# Fitting a nanobody to a bacterial Amphi-Trp domain protein

The site on this bacterial Amphi-Trp domain-containing protein posed a mixed chemical problem. Hydrophobic side chains lay between a helix and a strand, bordered by charged groups and exposed backbone. A binder had to cover the nonpolar surface while finding partners for the polar groups it took out of water.

Target: MEKGREFEHRSLQDGNSIGGYLRALADGFERGELTFKGNGSSLTLNPGSLLEFTLRVESVGDHRRLVLTTEWSERSTTPAPDDLRIGQ

Starting nanobody: QVQLQESGGGLVQAGGSLTLSCAVSGLVSSVKSYGWFRQAPGKEREFVAAINLVDGNTYYTDSVKGRFTISRDNAKNTVFLQMNSLKPEDTAVYYCAADSAIILIDPELAEDWDYWGQGTQVTVSS

In silico complex, binder last:
Amino acid sequence: MEKGREFEHRSLQDGNSIGGYLRALADGFERGELTFKGNGSSLTLNPGSLLEFTLRVESVGDHRRLVLTTEWSERSTTPAPDDLRIGQ
Amino acid sequence: QVQLQESGGGLVQAGGSLTLSCAVSGLVSSVKSYGWFRQAPGKEREFVAAINLVDGNTYYTDSVKGRFTISRDNAKNTVFLQMNSLKPEDTAVYYCAADSAIILIDPELAEDWDYWGQGTQVTVSS
Repeated sequence: MEKGREFEHRSLQDGNSIGGYLRALADGFERGELTFKGNGSSLTLNPGSLLEFTLRVESVGDHRRLVLTTEWSERSTTPAPDDLRIGQ
Repeated sequence: QVQLQESGGGLVQAGGSLTLSCAVSGLVSSVKSYGWFRQAPGKEREFVAAINLVDGNTYYTDSVKGRFTISRDNAKNTVFLQMNSLKPEDTAVYYCAADSAIILIDPELAEDWDYWGQGTQVTVSS
């Protein structure tokens, strides 16, 4: 019935376009809603009040990589590693 | 939350030009794409043009490419469709559309758009 729960987008973009995507994502986090659409399906995420955020930067030779990860539960709060809860 | 109202339609001779406008109100800052669709009598609503506000790209159906231009006011409350070299087959009701998806892979699919105007009639006489 409902389509898959994964969305992936790959493209080559200049810095201005990357900036546009980052501004759209920031707006989505601040509003609590991130929506992605393709092939007649829609994935909507509702970020919680507290999210795990990781920023990883690699610089090796002339290669550069920046990875941003956000992770949250829409059912319960998962605290930092030194304070674990299960279920709410 | 987003409301759209088209204007600028009318009767025009083949080869002529029209500019359609779409006034946007409500939660305008949430909109990430605008589009234009059209529907001729007895046909399904078909894609005309779209603009992706996230990366600035524009998209056009083949039959209007080079003749129609989608654009947006810097004030960000009005969307335009400039229609040049109009043909009788361009006769239709033209609809403005908007969507808040951060990524919209298939802008040509009408079912992927959440917000619609009421339409404005364009009639091109031969």

All structures and binding outcomes here were computed, and none was measured in an assay. Residues are numbered sequentially along each chain, not by an antibody scheme.

In the starting model, the binder's CDR3 paired with the target's strand through backbone hydrogen bonds from Ile102 to Thr35 and from Ile103 and Ile105 to Lys37. The binder's Lys32 (CDR1), Val54 and Asp55 (both CDR2) met the helix. Replacements were always made in the binder, on the best design so far.

## 1. A101N

Carrying A101N, the binder was predicted to bind far worse than the starting design. Ala101 in CDR3 had packed against the target's Thr35 and Lys37. The candidate gave no reliable model of the complex, so crowding by the larger, polar asparagine was only a plausible inference.

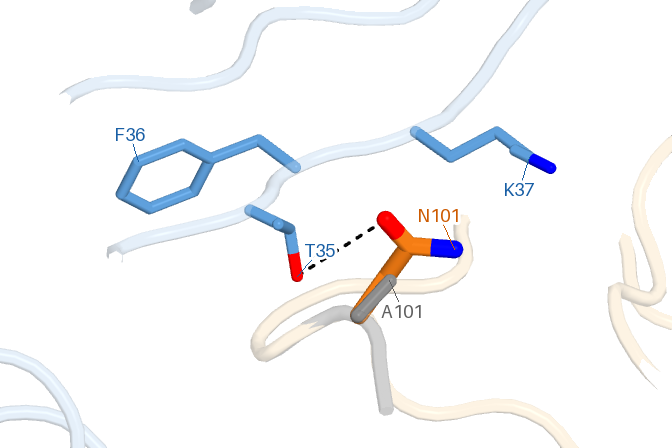
A101N beside the target's Thr35, Phe36 and Lys37, with the old side chain gray, the new one orange and target residues blue. Dashes in these pictures mark polar contacts in a single prediction; only those that persist from model to model count as bonds in the text.

## 2. D106T+L109S

For D106T+L109S, the predicted call was worse. Like Asp106, Thr106 hydrogen-bonded to the backbone of the target's Asn39, and it added packing there. Neither Leu109 nor Ser109, also in CDR3, held a lasting target contact. These contacts did not explain the decline.

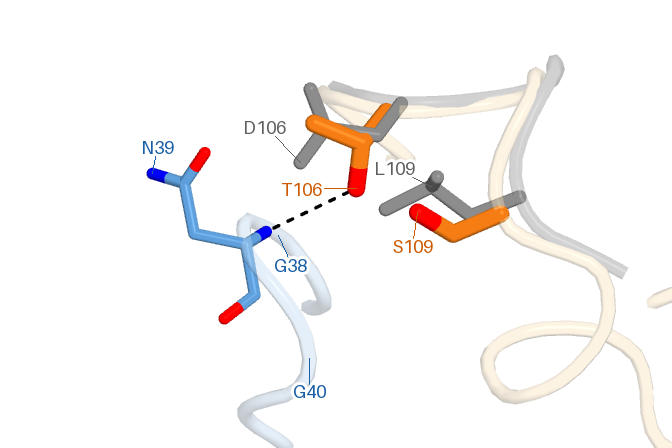
D106T+L109S near the target's Gly38, Asn39 and Gly40.

## 3. V54S+A101P

Predicted affinity following V54S+A101P turned out far lower, and the binder could not be placed with confidence. Val54 had rested on the target's Gly20 and Tyr21, a surface that serine would probably cover less well. Proline constrained the backbone just ahead of the strand pairing. Either could have been responsible.

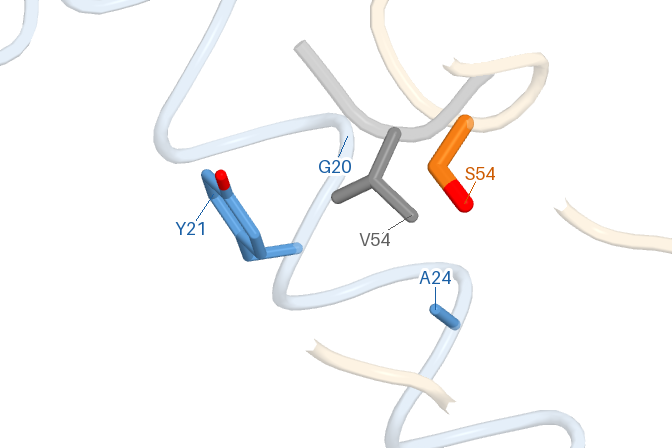
V54S beside the target's Gly20, Tyr21 and Ala24.

## 4. D55F

As for D55F, the binder ended up with far weaker predicted binding. Asp55 had both packed against and hydrogen-bonded to the target's Tyr21. Phe55 spread across Gln13, Ser17 and Tyr21 but could not make that bond, suggesting that a polar partner mattered more here than wider coverage.

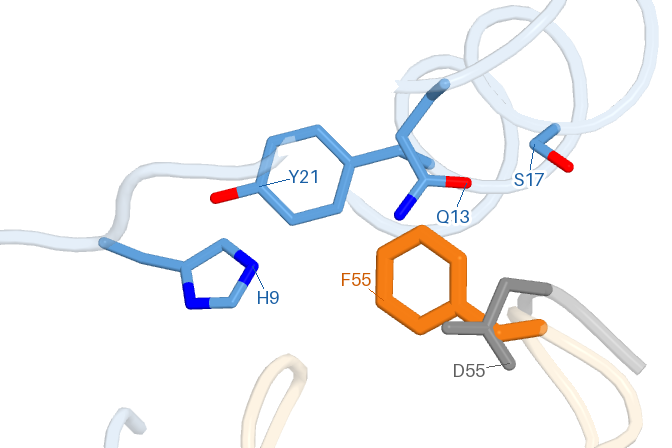
D55F among the target's His9, Gln13, Ser17 and Tyr21.

## 5. A101V+L109R

With A101V+L109R, the binder was expected to bind far worse, and no dependable arrangement emerged. Valine put a branched side chain where alanine had met the target's Thr35 and Lys37. Crowding was again plausible, though the new charge at position 109 could not be ruled out.

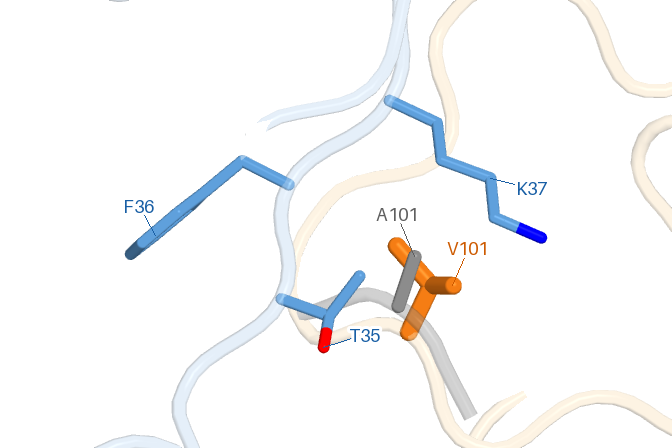
A101V beside the target's Thr35, Phe36 and Lys37.

## 6. A101P

The computed call on A101P alone was far worse. Pro101 kept alanine's contacts with the target's Thr35 and Lys37 and added Phe36, so lost packing was not the explanation. Its ring may have fitted poorly against the strand. This replacement was enough to do harm without V54S.

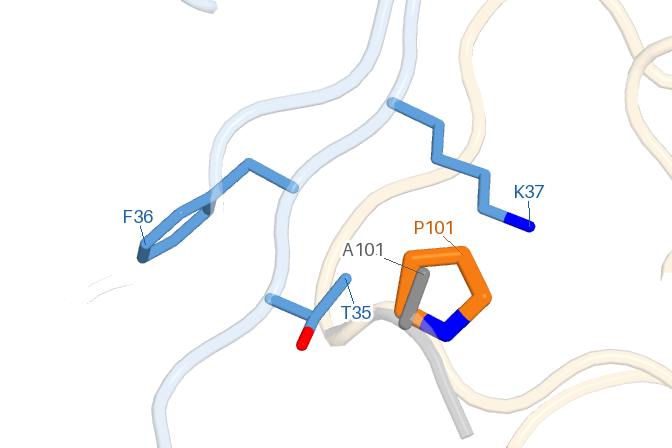
A101P against the target's Thr35, Phe36 and Lys37.

## 7. S100T+P107I

Modelled affinity following S100T+P107I turned out higher. Neither CDR3 position touched the target consistently, before or after. Threonine and isoleucine both favor extended backbones and might have helped shape the loop, but the contacts offered no explanation, and neither replacement was tested alone. Both were carried forward in the new best design so far.

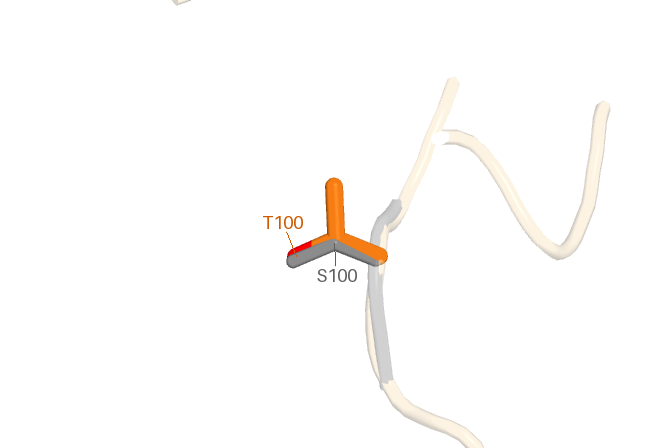
S100T, with no target residue close enough to be drawn.

## 8. K32N+L104P

As for K32N+L104P, predicted binding ended up far worse. Lys32 had packed on the target's Ala24 and formed a salt bridge with Asp27, whereas Asn32 only grazed Ala24. Position 104 traded the target's Lys37 for His9. The binder's Ile103 lost its backbone bond to Lys37, and both it and Ile105 left Phe7. Proline may have distorted the pairing, but its effect could not be separated from the lost charge.

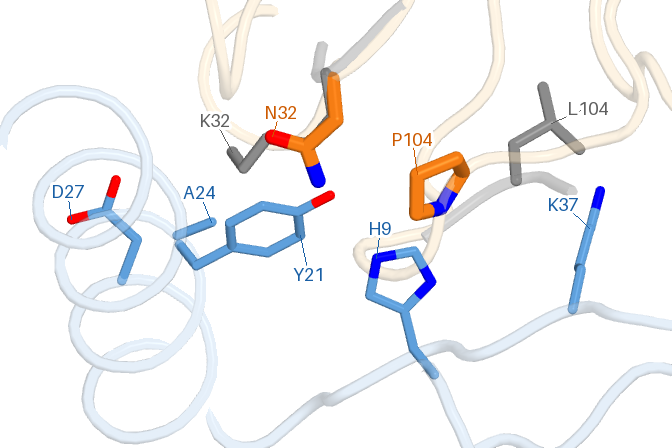
K32N+L104P with the target's His9, Tyr21, Ala24, Asp27 and Lys37.

## 9. I105E

Carrying I105E, the binder was predicted to bind better than the best design so far. Glu105 kept isoleucine's packing on the target's Phe7 and Gly38 and its backbone bond to Lys37. It added packing on His9 and Lys37 and a hydrogen bond to His9. Glutamate probably suited this border because its methylenes covered nonpolar surface while its carboxylate reached a polar partner. The replacement was kept.

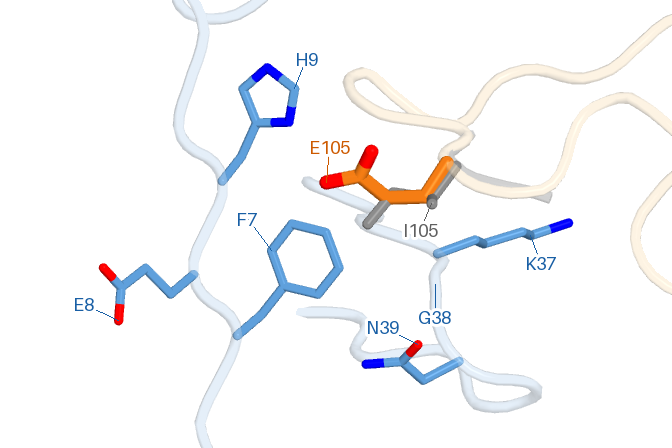
I105E among the target's Phe7, His9, Lys37 and Gly38.

## 10. D112N

For D112N, the prediction came out worse. CDR3 residue 112 still hydrogen-bonded through its backbone to the target's Lys37, but the binder's Glu105 lost contact with Phe7. Removing the charge may have weakened attraction to the lysine or subtly shifted the loop.

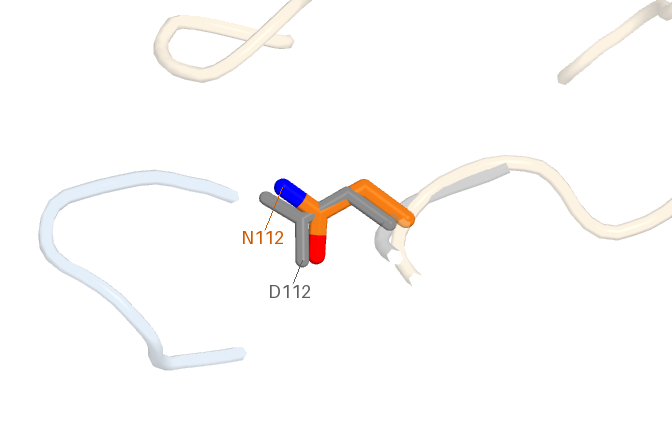
D112N, with no target residue near enough to appear.

## 11. L27Y+D55L

Computed affinity after L27Y+D55L was far lower. In CDR1, Tyr27 packed against and hydrogen-bonded to the target's Arg31, which leucine had only brushed. Leu55 touched Ser17 and Tyr21 but lacked aspartate's hydrogen bond. CDR3 also shifted, with Ile102 leaving the target's Leu34 and Ile103 leaving Phe7 and His9. The result resembled D55F, although the tyrosine's own effect remained unknown.

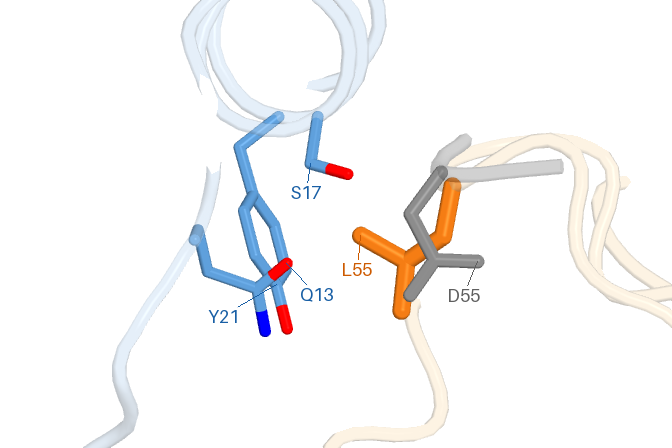
D55L beside the target's Gln13, Ser17 and Tyr21.

## 12. D55R+I103V

As for D55R+I103V, the binder ended up far worse in predicted binding. Arg55 lay against the target's Tyr21 without the hydrogen bond. Ile103 had packed among Phe7, His9, Tyr21 and Phe36, but the shorter Val103 merely skimmed Lys37 and lost the backbone bond. The binder's Ile102 bonded to Lys37 instead, suggesting that the pairing had slipped. Either replacement could have caused this.

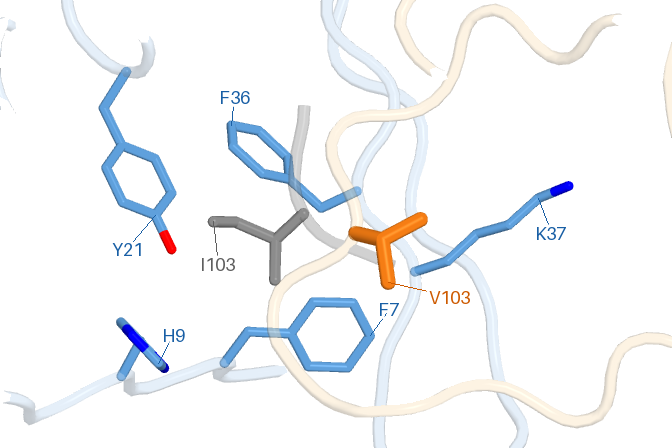
I103V near the target's Phe7, His9, Tyr21, Phe36 and Lys37.

## 13. S29L+D114S

Carrying S29L+D114S, the binder was expected to bind much like the best design so far, and neither replacement was kept. CDR1 position 29 stayed at the fringe of the target's Asp27. In CDR3, Ser114 replaced a salt bridge to Lys37 with a hydrogen bond, which may have been an adequate substitute.

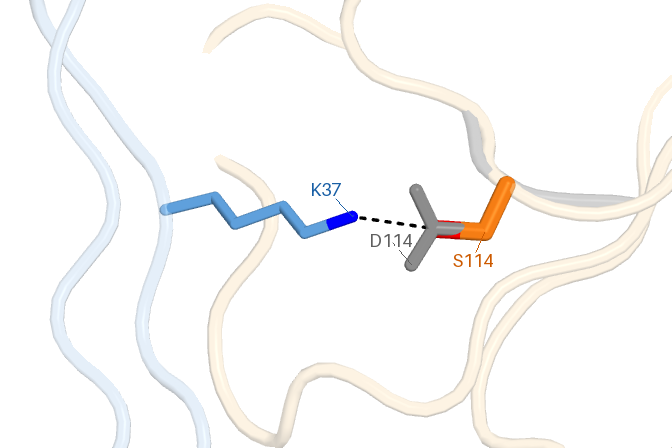
D114S beside the target's Lys37.

## 14. D55G

The predicted call for D55G was far worse. Gly55 gave up the target's Tyr21 and made a backbone hydrogen bond to Ser17. The binder's Val54 left Gly20, and Ile102 left Leu25 and Leu34. Since removing the side chain hurt as enlarging it had, the missing bond to Tyr21 was the likeliest common cause.

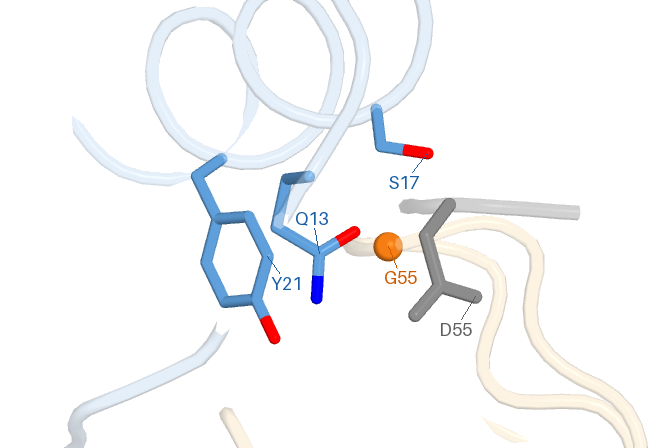
D55G near the target's Gln13, Ser17 and Tyr21.

## 15. D106V

Predicted affinity following D106V turned out far lower. Valine lost the hydrogen bond to the backbone of the target's Asn39 and found no stable contact in exchange. The binder's Ile102 again bonded to Lys37 and left Leu34, while Ile103 left Phe7. The similarly shaped threonine had kept the Asn39 bond in a candidate with a smaller decline, suggesting that this bond helped anchor the loop.

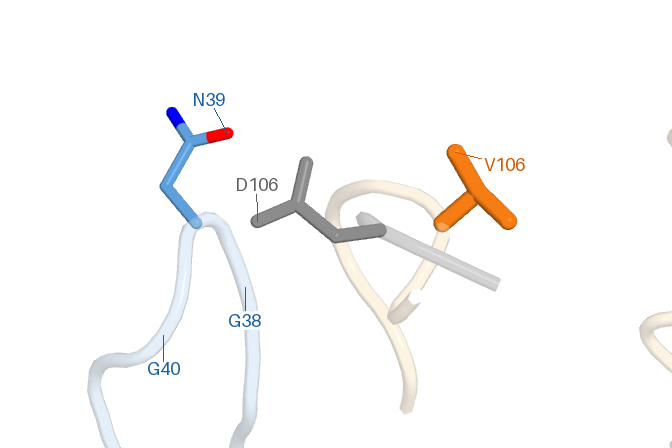
D106V near the target's Gly38, Asn39 and Gly40.

## 16. A101D+L104E

As for A101D+L104E, binding was predicted to end up far worse, with no trustworthy model of the complex. Ala101 and Leu104 had both packed against the target's Lys37. Acids near a lysine might look complementary, but burying them costs hydration, and aspartate may also have crowded position 101. Their separate effects were unresolved.

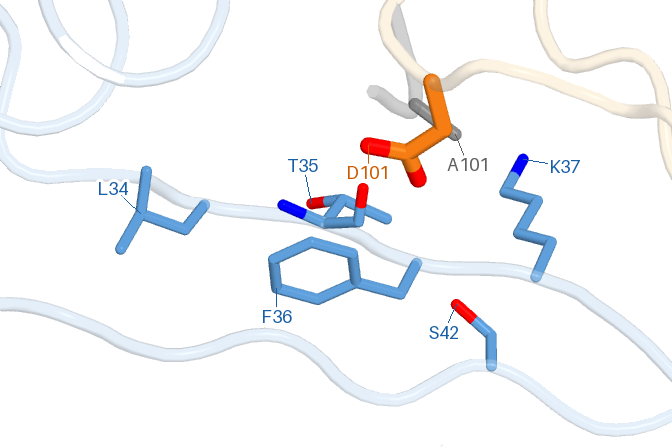
A101D, laid onto the earlier design's pose, near the target's Thr35, Phe36 and Lys37.

## 17. S30W

With S30W, the binder was predicted to bind about as well as the best design so far. Ser30 in CDR1 had only brushed the target's Asp27 and Arg31. Trp30 packed on Arg31 and Glu33, and the binder's Ser29 gained a backbone hydrogen bond to Arg31. These peripheral contacts apparently added little, and the replacement was not kept.

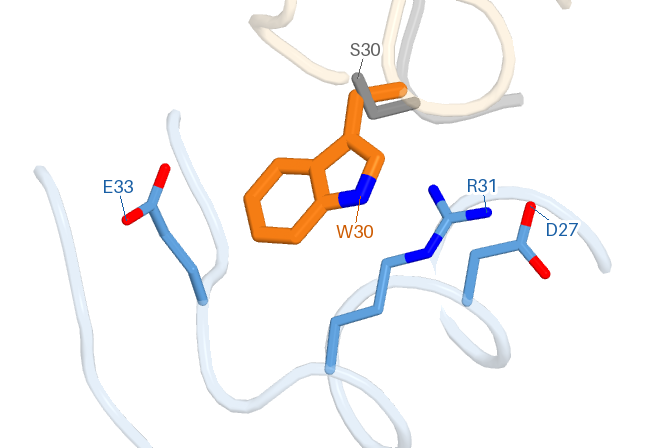
S30W beside the target's Asp27, Arg31 and Glu33.

## What the predictions favor

The best design overall was candidate 9, carrying S100T+I105E+P107I. It was predicted to bind far better than the start, with a confidently modelled interface.

Final nanobody: QVQLQESGGGLVQAGGSLTLSCAVSGLVSSVKSYGWFRQAPGKEREFVAAINLVDGNTYYTDSVKGRFTISRDNAKNTVFLQMNSLKPEDTAVYYCAADTAIILEDIELAEDWDYWGQGTQVTVSS

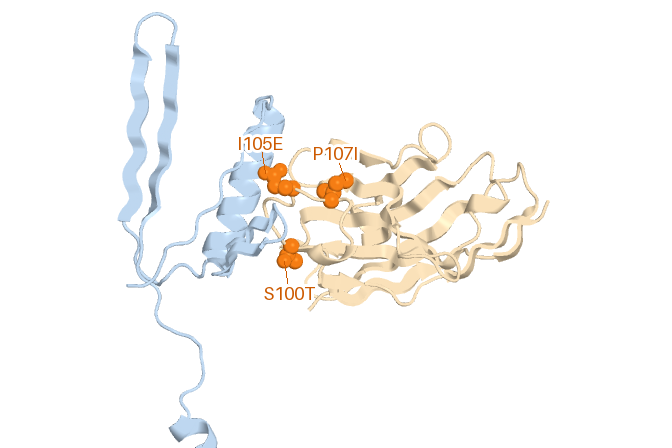
The final complex, with the target pale blue, the binder pale orange and side chains that differ from the start as orange spheres.

The predictions favored an extended CDR3 paired with the target's strand at Thr35 and Lys37. Hydrophobic side chains carried the center: the binder's Ile102 covered Ala24, Leu25, Leu34 and Phe36, while Ile103 met Phe7, His9, Tyr21 and Phe36. Position 101 favored a small alanine, and Thr100 and Ile107 helped as a pair without steady target contact.

Around that center, the favored binder had Glu105 reaching the target's His9, Asp55 bonding to Tyr21 and Asp106 bonding to the Asn39 backbone. It also retained Val54 on the helix, Lys32 opposite Asp27, and Leu104, Asp99 and Asp112 at Lys37, although of these only Asp112 was tested alone.

The predictions argued against larger residues at 101, proline in or beside the paired segment, and giving up the hydrogen bonds at 55 or 106. Shortening Ile103 was also suspect. Extra contact at the CDR1 rim brought no evident gain in predicted binding.